Scientist: The target is the CST complex subunit Ten1 from Verticillium: MSRGPLPSQICLLADLSVKSPGDKVRFLGCVTAYTVATATLVLCHSFPSGTDTAAHVDVKLVLESLTGEQVRIGEWVNIIGYITSKVLKDASQYAHQPTSSRNEVSVQALLLWSAGPMQVQRYEELLSSNKKYAA

The starting antibody Fv, numbered sequentially along each chain, is: VH: QVQLVQSGAELKKPGASVKLSCKASGYTFTDYFISWVKQATGQGLEWIGEIFPEVGITYYNEKFKGRATLTADKSTSTAYMELRSLRSEDSAVYFCARDSDFDASDIWGTGTTVTVSS VL: DIQMTQSPSSLSASVGDRVTITCKASDHIYKHVAWYQQKPGQAPRLLISGAKYLNTGVPSRFSGSGTGKDYTLTISSLQPEDFATYYCQQHFGIRSTFGGGTKVEIK

Here is the predicted structure of the unmutated complex.
């Protein structure tokens, strides 16, 4: 794994579940919901197939630059931010407490910008052909 | 090799403006932030702000907001800092540096000396 | 803004000494601390990022540690080329701050 200051390694949204609070992350995700009252975007990316993770992205710090298009369902955005909390899917079939049906990861956005059609296509092509990320 | 080449020394009068340049080479310019740091003679480092060249979004130290303007030209891989309404306390060395995403600065320019005198 | 209080502001040491410099953040910064060395007339040089990760080309006598608000740079055996000023920097959120610096001088 690389050490020292690199641009945040682009990771899969699915990989957010293995990050720790305070970790800086950079990922792409598709908007599935936006809650105005809490300024929270919900982002998903169904890759690899069967992925079941949602990112809850706090956009309060980026409201000045946030556009109506960027919060529209179906839009793709880039996020740079840090992990704030996680609620992970419980694999135990004997759990006695309510559990999430999927991994839910909270992220404080520090920067958000639109992903163009070429960026999303390129990202998925790289993931399909290489299945590797920068270490 | 990765480097940041800064423009030459500037001598200015109070009230003038200065625009400093920072040309990047040896890496993908739009992958990193460029930050700007002030150091007055015999003093410490003071963060001015940073820009993300891919989209031109900027963040500033409140002390410099309204007087400093950060820009970037993707076609020439060059970042700029303009400082307006110069005062004698603006006399300093100004560094640009390459930052990872809201983190450390691993590559620094050699600095540009700005002297403000009447 | 998160303030970084660096101490000491100066120290005198001999070659071979163990040197410890500290920074205290005014709020939690989750190890998003960098340490820099600066010699007169030069740009700062990154030593440590992420509180503990040694930058490429930096000698192993430099080390960093810390968590929460309290962070430390250590030079295990001071060398002649290590007489310089050292700065910590936090960049956890959208705005960054430097500590006031520590000048390490020959005794």
């Amino acid at each position: 794994m690389s050490r020292g200051p690199l641009p945040s390694q682009i990771c899969l949204l699915a990989d957010l579940s293995v990050k720790s609070p305070g970790d800086k992350v950079r990922f792409l995700g598709c908007v599935t919901a936006y809650t105005v009252a809490t300024a929270t975007l919900v982002l998903c990316h169904s890759f690899p197939s069967g992925t079941d993770t949602a990112a809850h992205v706090d956009v309060k710090l980026v409201l000045e630059s946030l556009t109506g298009e960027q919060v529209r369902i179906g839009e793709w955005v880039n996020i740079i931010g840090y992990i704030t909390s996680k609620v992970l899917k419980d694999a135990s079939q004997y759990a006695h407490q309510p559990t999430s049906s999927r991994n839910e990861v909270s992220v404080q956005a520090l920067l958000l910008w639109s992903a163009g059609p070429m960026q999303v296509q390129r990202y998925e092509e790289l993931l399909s052909s290489n299945k590797k990320y920068a270490a | 090799q990765v480097q940041l080449v800064q423009s030459g020394a500037e001598l200015k009068k109070p009230g003038a403006s200065v625009k400093l340049s920072c040309k990047a080479s040896g890496y993908t310019f739009t992958d990193y932030f460029i930050s700007w740091v002030k150091q007055a003679t015999g003093q410490g480092l003071e963060w001015i702000g940073e820009i993300f060249p891919e989209v031109g979004i900027t963040y500033y130290n409140e002390k410099f907001k309204g007087r400093a303007t950060l820009t970037a030209d993707k076609s020439t891989s060059t970042a700029y800092m303009e400082l307006r309404s110069l005062r004698s306390e603006d006399s300093a060395v100004y560094f640009c540096a390459r930052d990872s995403d809201f983190d450390a600065s691993d590559i620094w320019g050699t600095g540009t000396t700005v002297t403000v005198s009447s | 803004d998160i303030q970084m209080t660096q101490s000491p502001s100066s120290l005198s040491a001999s070659v071979g000494d163990r040197v410890t410099i500290t920074c205290k953040a005014s709020d939690h910064i989750y190890k998003h601390v960098a340490w820099y060395q600066q010699k007169p007339g030069q740009a700062p040089r990154l030593l440590i990022s992420g509180a503990k990760y040694l930058n490429t080309g930096v000698p192993s006598r430099f080390s960093g540690s810390g968590t929460g608000k309290d962070y430390t740079l250590t030079i295990s055996s001071l060398q002649p080329e290590d007489f310089a000023t050292y700065y910590c920097q936090q960049h956890f959120g959208i705005r960054s701050t430097f500590g006031g610096g520590t000048k390490v001088e020959i005794k």

Colleague: The structures are computed models, so every effect on binding is a prediction.

Scientist: Take asparagine in place of H:Ile57, which rests on the target's Leu111, and glutamine in place of L:His91, whose backbone hydrogen-bonds to Lys24. Would they mature affinity?

Colleague: No, predicted affinity erodes sharply, and no reliable complex emerges. Asparagine may suit the greasy leucine poorly, but either change could be responsible. Throughout, H: and L: mark the antibody's heavy and light chains, and unprefixed residues are the target's.

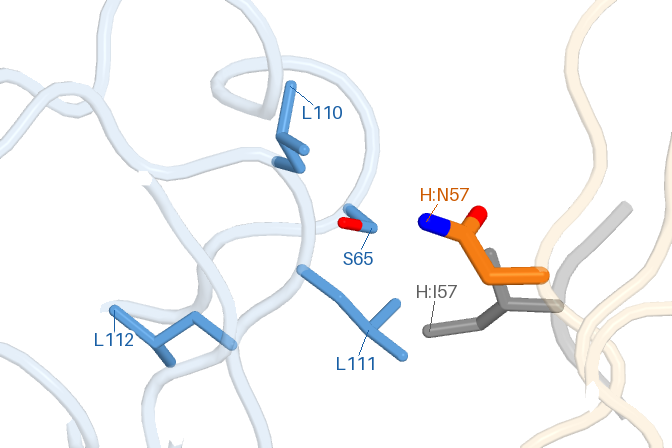
Asparagine replacing H:Ile57 near Leu110 and Leu111, with old side chains gray, new ones orange and target residues blue. Throughout, dashed lines are the polar contacts of just the one model drawn; only those that persist from model to model count as bonds in the text.

Scientist: Is serine in place of H:Asp31, which grazes Pro7 and Arg26, bad news alongside proline in place of H:Ala104, which lies against Pro5?

Colleague: Yes, predicted binding suffers badly, leaving the placement uncertain. Proline could distort CDR-H3, and serine removes a negative charge near Arg26.

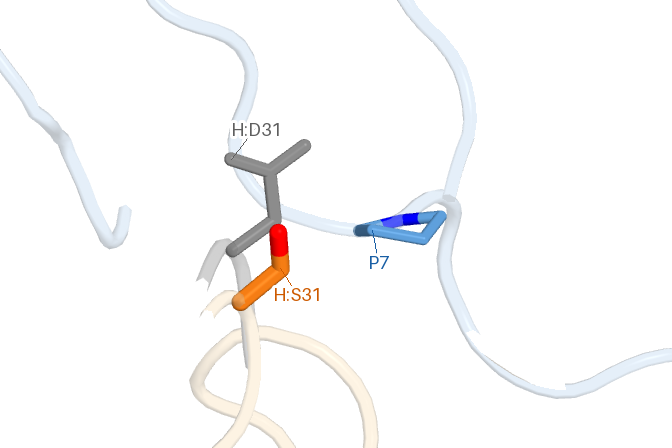
Serine replacing H:Asp31, near Pro7.

Scientist: H:Asp106 touches Pro5, while L:Phe92 lies against Tyr82 and bonds to Lys24 through its backbone. Would you expect threonine and arginine, respectively, to help?

Colleague: No, they should hinder engagement greatly, and no dependable arrangement appears. Arginine may be unwelcome beside the positive Lys24.

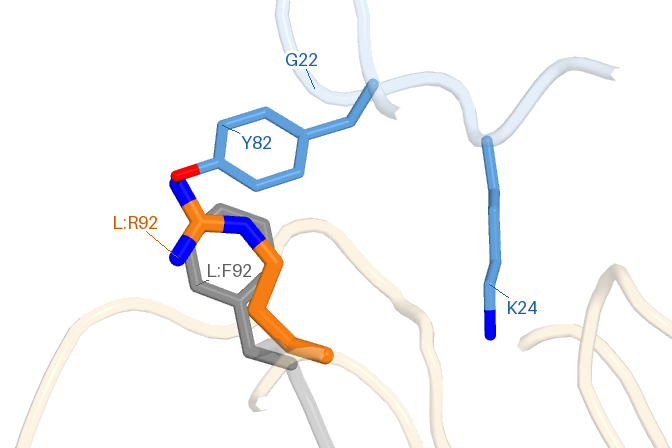
Arginine replacing L:Phe92, near Lys24 and Tyr82.

Scientist: Will glycine in place of H:Phe102 and tyrosine in place of L:Phe92 give stronger engagement? Both old backbones bond to Lys24, and the heavy-chain ring covers Ile80, Leu110 and Leu111.

Colleague: No, far weaker in the prediction, with no convincing fit. Stripping the ring from that hydrophobic patch is the likelier cause, though tyrosine is not tested alone.

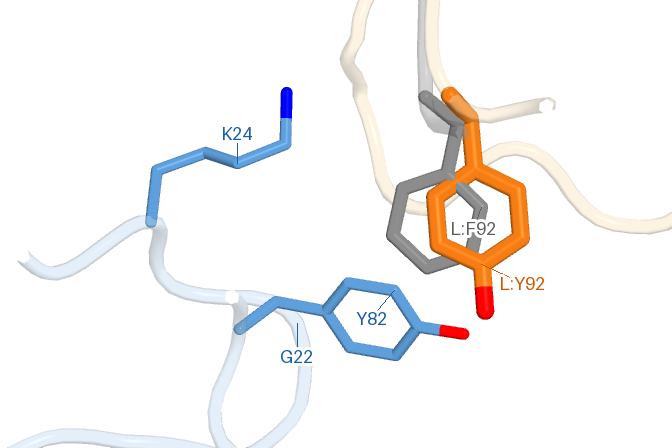
Tyrosine replacing L:Phe92 near Lys24 and Tyr82, overlaid on the earlier pose.

Scientist: Would aspartate in place of that same H:Phe102 strengthen the grip, with threonine in place of L:Tyr53, which brushes Arg3?

Colleague: No, the modelled grip weakens greatly and the orientation is unresolved. Like glycine, aspartate probably cannot stand in for a ring on that patch.

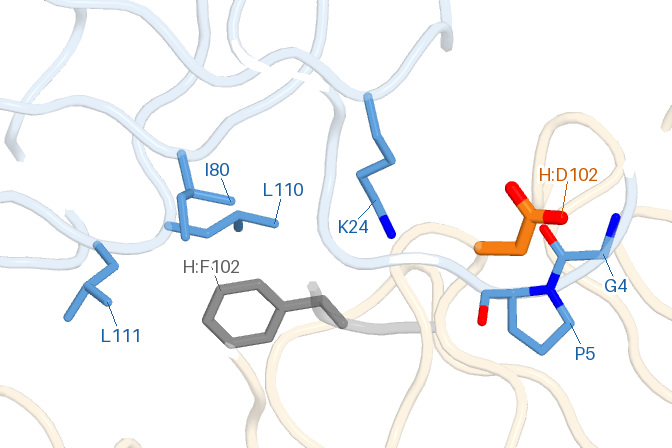
Aspartate replacing H:Phe102 near Ile80, Leu110 and Leu111, overlaid on the earlier pose.

Scientist: H:Asp101 salt-bridges Arg26, hydrogen-bonds to Ser8 and touches Pro7 and Ile80. Would tryptophan there mature affinity, with phenylalanine in place of L:Tyr30, which contacts Gly22?

Colleague: No, predicted affinity erodes. Tryptophan lies against Pro7, Arg26 and Ile80, and phenylalanine against Pro21 and Gly22. That contact apparently cannot repay the lost salt bridge and hydrogen bonds.

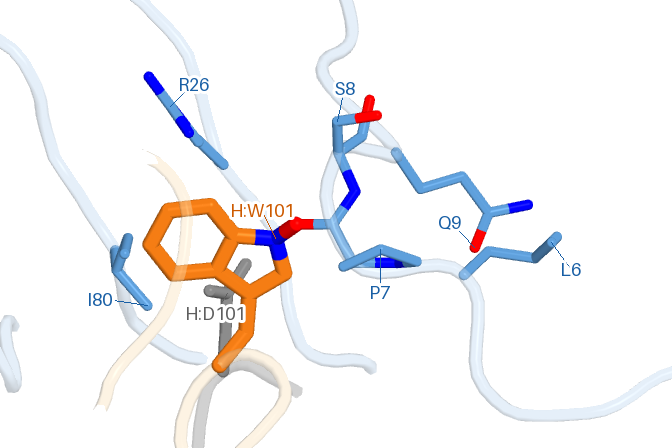
Tryptophan replacing H:Asp101, near Ser8, Arg26 and Ile80.

Scientist: Is arginine in place of L:Ser49, which skims Gly4 and Pro5, bad news with aspartate in place of L:Ile94, which rests on Leu110?

Colleague: No, good news: predicted binding rises, and both changes enter the current lead. The arginine, a framework residue, reaches Pro7, while aspartate only grazes Leu110 and H:Asp106 leaves Pro5. The longer reach may help, but neither change can be credited alone.

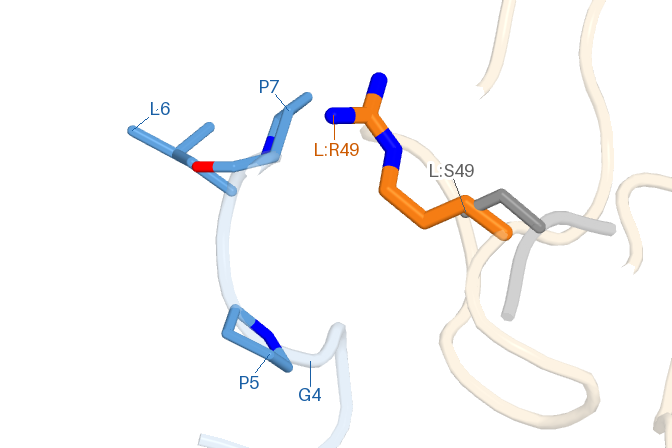
Arginine replacing L:Ser49, near Pro5 and Pro7.

Scientist: Would you expect threonine in place of H:Tyr32 and glycine in place of L:Tyr53 to help? Neither tyrosine keeps a steady hold on the target in the current lead.

Colleague: Yes, they should help, and both join the current lead. Neither replacement makes lasting contact either, so the contacts don't explain the predicted gain.

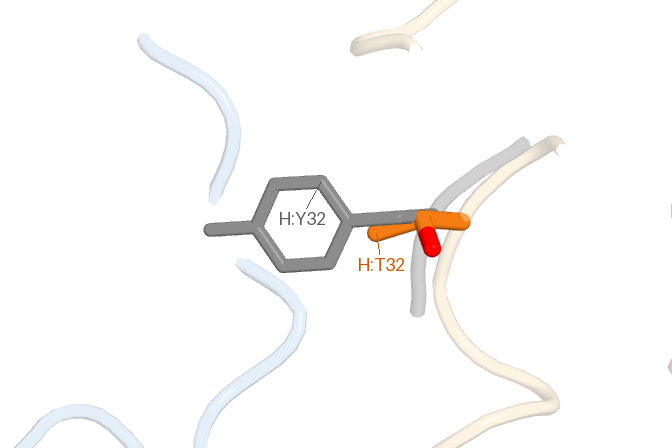
Threonine replacing H:Tyr32, with no target residue close enough to draw.

Scientist: H:Tyr59 hydrogen-bonds to Leu110's backbone, and L:Gly93 just brushes Leu110. Will methionine at both positions give stronger engagement?

Colleague: No, the prediction is much weaker. H:Met59 touches Leu110 without the hydrogen bond, while L:Met93 lies against Tyr82 and bonds to it through its backbone. H:Asp103 gains a salt bridge to Lys24, but H:Asp31 and H:Asp101 lose their bonds to Arg26, apparently a poor trade.

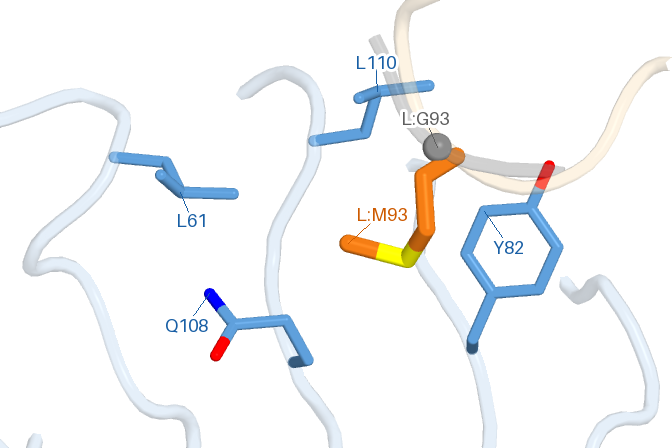
Methionine replacing L:Gly93, near Tyr82 and Leu110.

Scientist: H:Ile57 now touches Ser65 and Leu111, and H:Phe102 still covers its patch. Would histidine and tryptophan, respectively, strengthen the grip?

Colleague: No, the computed grip weakens greatly. The binder shifts, with histidine meeting Val62 and Leu111. Tryptophan keeps Ile80 and the Lys24 bond but leaves both leucines for Gln9, Val25 and Arg26, and the bonds to Arg26 vanish. The larger ring may not fit where phenylalanine does.

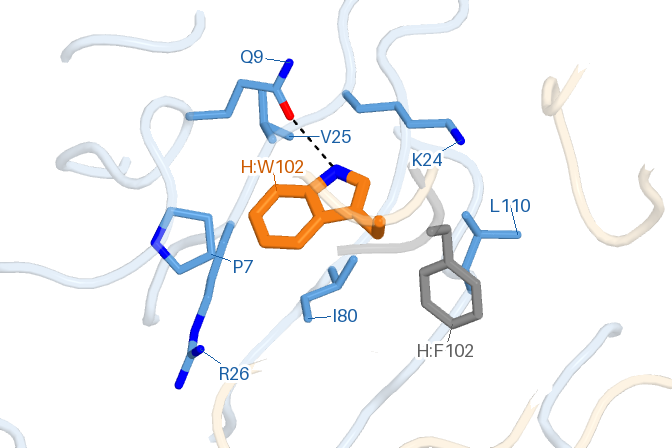
Tryptophan replacing H:Phe102, near Lys24, Arg26 and Ile80.

Scientist: Would isoleucine in place of H:Glu54 and phenylalanine in place of H:Asp103 mature affinity? The old residues only graze Trp113 and Lys24, respectively.

Colleague: No, predicted affinity drops steeply, without a trustworthy complex. Such light contacts explain little, though a negative charge near Lys24 may matter.

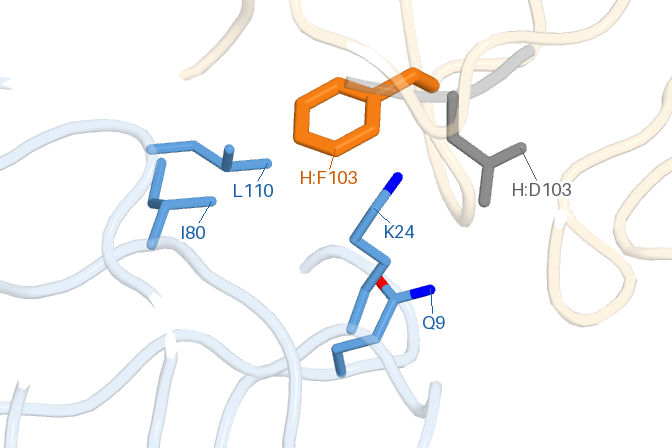
Phenylalanine replacing H:Asp103 near Gln9 and Lys24, overlaid on the earlier pose.

Scientist: Is asparagine in place of that H:Asp103 bad news, with glutamate in place of L:Phe92, which now touches Gly22 besides Tyr82 and Lys24?

Colleague: Yes, modelled binding suffers severely, and the placement is doubtful. Asparagine keeps the shape but drops the charge, while glutamate sacrifices the aromatic contact with Tyr82. Either could hurt.

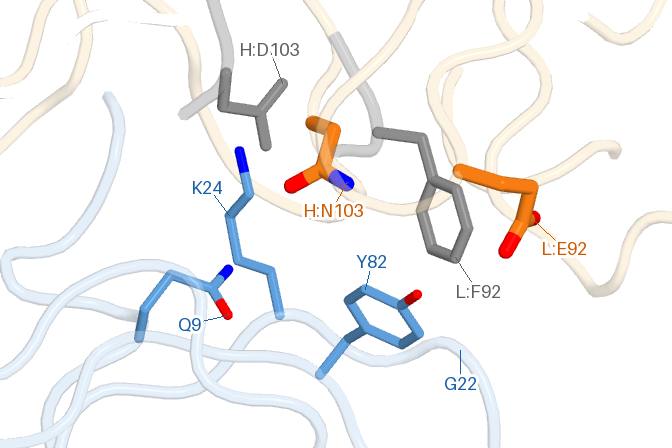
Glutamate replacing L:Phe92 and asparagine replacing H:Asp103, near Lys24 and Tyr82.

Scientist: H:Asp31 now bonds to Arg26 through its backbone, and H:Val55 rests on Trp113. Would you expect tryptophan at both positions to help?

Colleague: No, it should hinder engagement considerably. Both rings meet Trp113, and H:Trp55 also reaches Leu111, but the binder moves. H:Phe52 leaves Trp113, H:Phe33 leaves Ile80 and the Arg26 bonds break. New contacts at Leu61 and Lys24 seem unable to compensate.

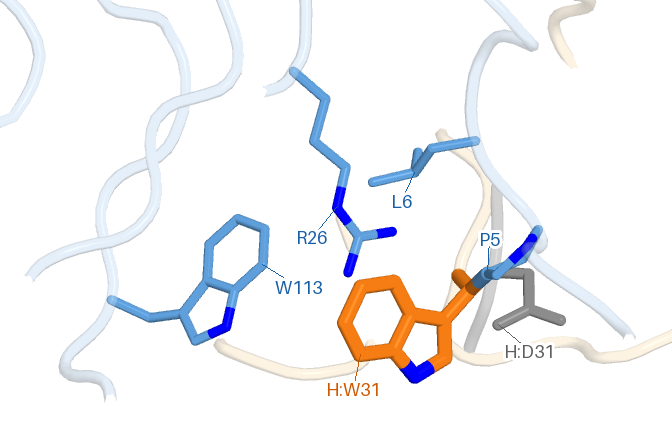
Tryptophan replacing H:Asp31 near Arg26 and Trp113, with the old binder overlaid on the new pose.

Scientist: Will glutamate in place of H:Asp31 and aspartate in place of H:Tyr59, the partners of Arg26 and Leu110, give stronger engagement?

Colleague: No, far weaker by prediction, with no credible arrangement. Glutamate preserves the charge, so suspicion leans toward aspartate, probably too short to reach Leu110's backbone.

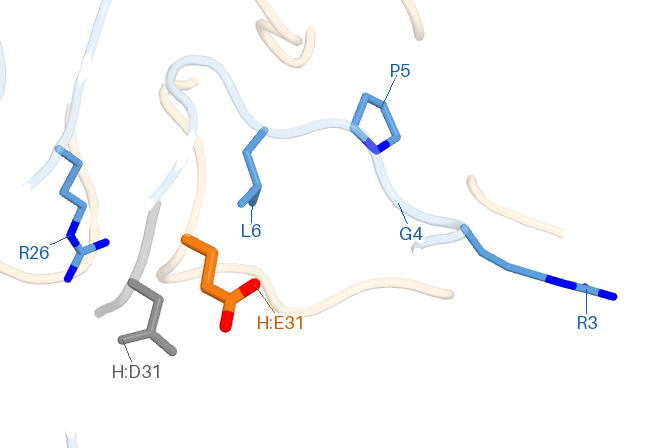
Glutamate replacing H:Asp31, near Arg3 and Arg26.

Scientist: Would tyrosine in place of H:Asp103, beside Lys24, strengthen the grip with phenylalanine in place of L:Tyr30, against Gly22?

Colleague: No, the predicted grip is far weaker, and the model settles on no clear fit. Every replacement of H:Asp103 so far removes its charge, which suggests the charge matters, although each has a companion change.

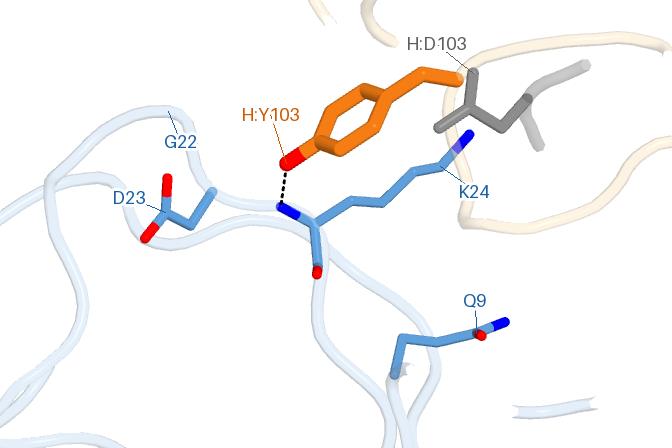
Tyrosine replacing H:Asp103, near Asp23 and Lys24.

Scientist: Would isoleucine in place of H:Tyr27, which skims Ser2, mature affinity with asparagine in place of H:Tyr59, the donor to Leu110's backbone?

Colleague: No, computed affinity erodes heavily. Neither new residue holds steady contact, the Arg26 bonds go, and H:Asp101 leaves Ile80. Like methionine and aspartate, asparagine probably cannot reproduce tyrosine's long-reaching hydrogen bond.

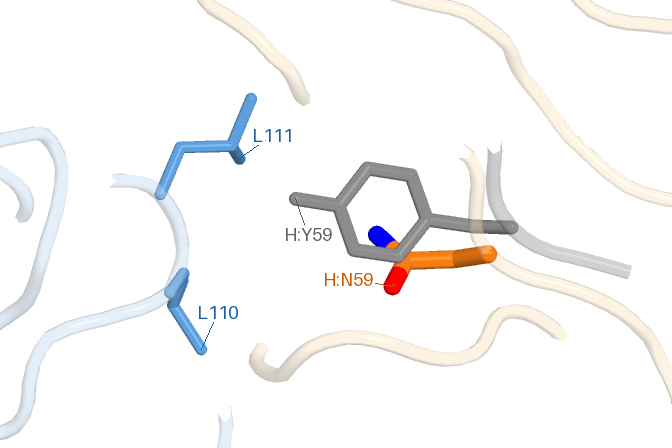
Asparagine replacing H:Tyr59, near Leu110 and Leu111.

Scientist: Which design comes out best?

Colleague: The current lead, carrying H:Thr32, L:Arg49, L:Gly53 and L:Asp94. It is predicted to bind better than the start, with a confidently modelled interface, although none of these four is among its main contacts.

Its sequence is: VH: QVQLVQSGAELKKPGASVKLSCKASGYTFTDTFISWVKQATGQGLEWIGEIFPEVGITYYNEKFKGRATLTADKSTSTAYMELRSLRSEDSAVYFCARDSDFDASDIWGTGTTVTVSS VL: DIQMTQSPSSLSASVGDRVTITCKASDHIYKHVAWYQQKPGQAPRLLIRGAKGLNTGVPSRFSGSGTGKDYTLTISSLQPEDFATYYCQQHFGDRSTFGGGTKVEIK

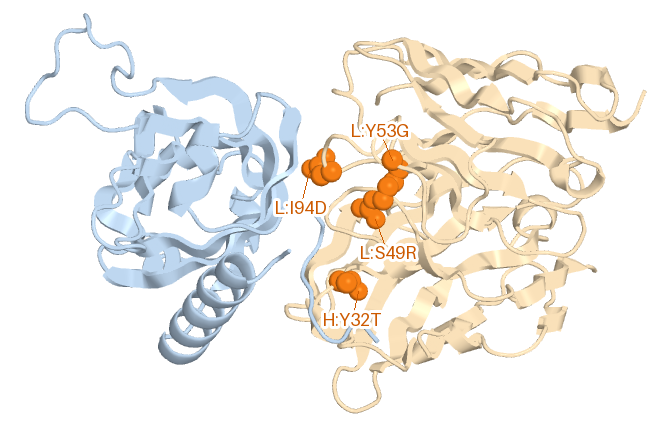
The final complex, with the target pale blue, the binder pale orange and the changed side chains as orange spheres.

Scientist: So what does this target want?

Colleague: The predictions favor hydrophobic cover over Ile80, Leu110, Leu111 and Trp113, supplied by H:Phe102 with H:Phe33, H:Phe52, H:Val55 and H:Ile57. Arg26 wants an acidic partner at H:Asp101, supported by the backbone of H:Asp31, and Leu110's backbone wants a long donor like H:Tyr59. Lys24 takes backbone bonds from H:Phe102, L:His91 and L:Phe92, and seems to prefer H:Asp103 nearby. L:Tyr30, L:His32 and L:Phe92 provide rings around Gly22 and Tyr82.

The predictions argue against shrinking, charging or enlarging H:Phe102, putting charge at L:Phe92, or adding bulk that costs the Arg26 salt bridge. Since all changes come in pairs, these preferences are inferences, but the predicted gains come at the margins, with the central residues left in place.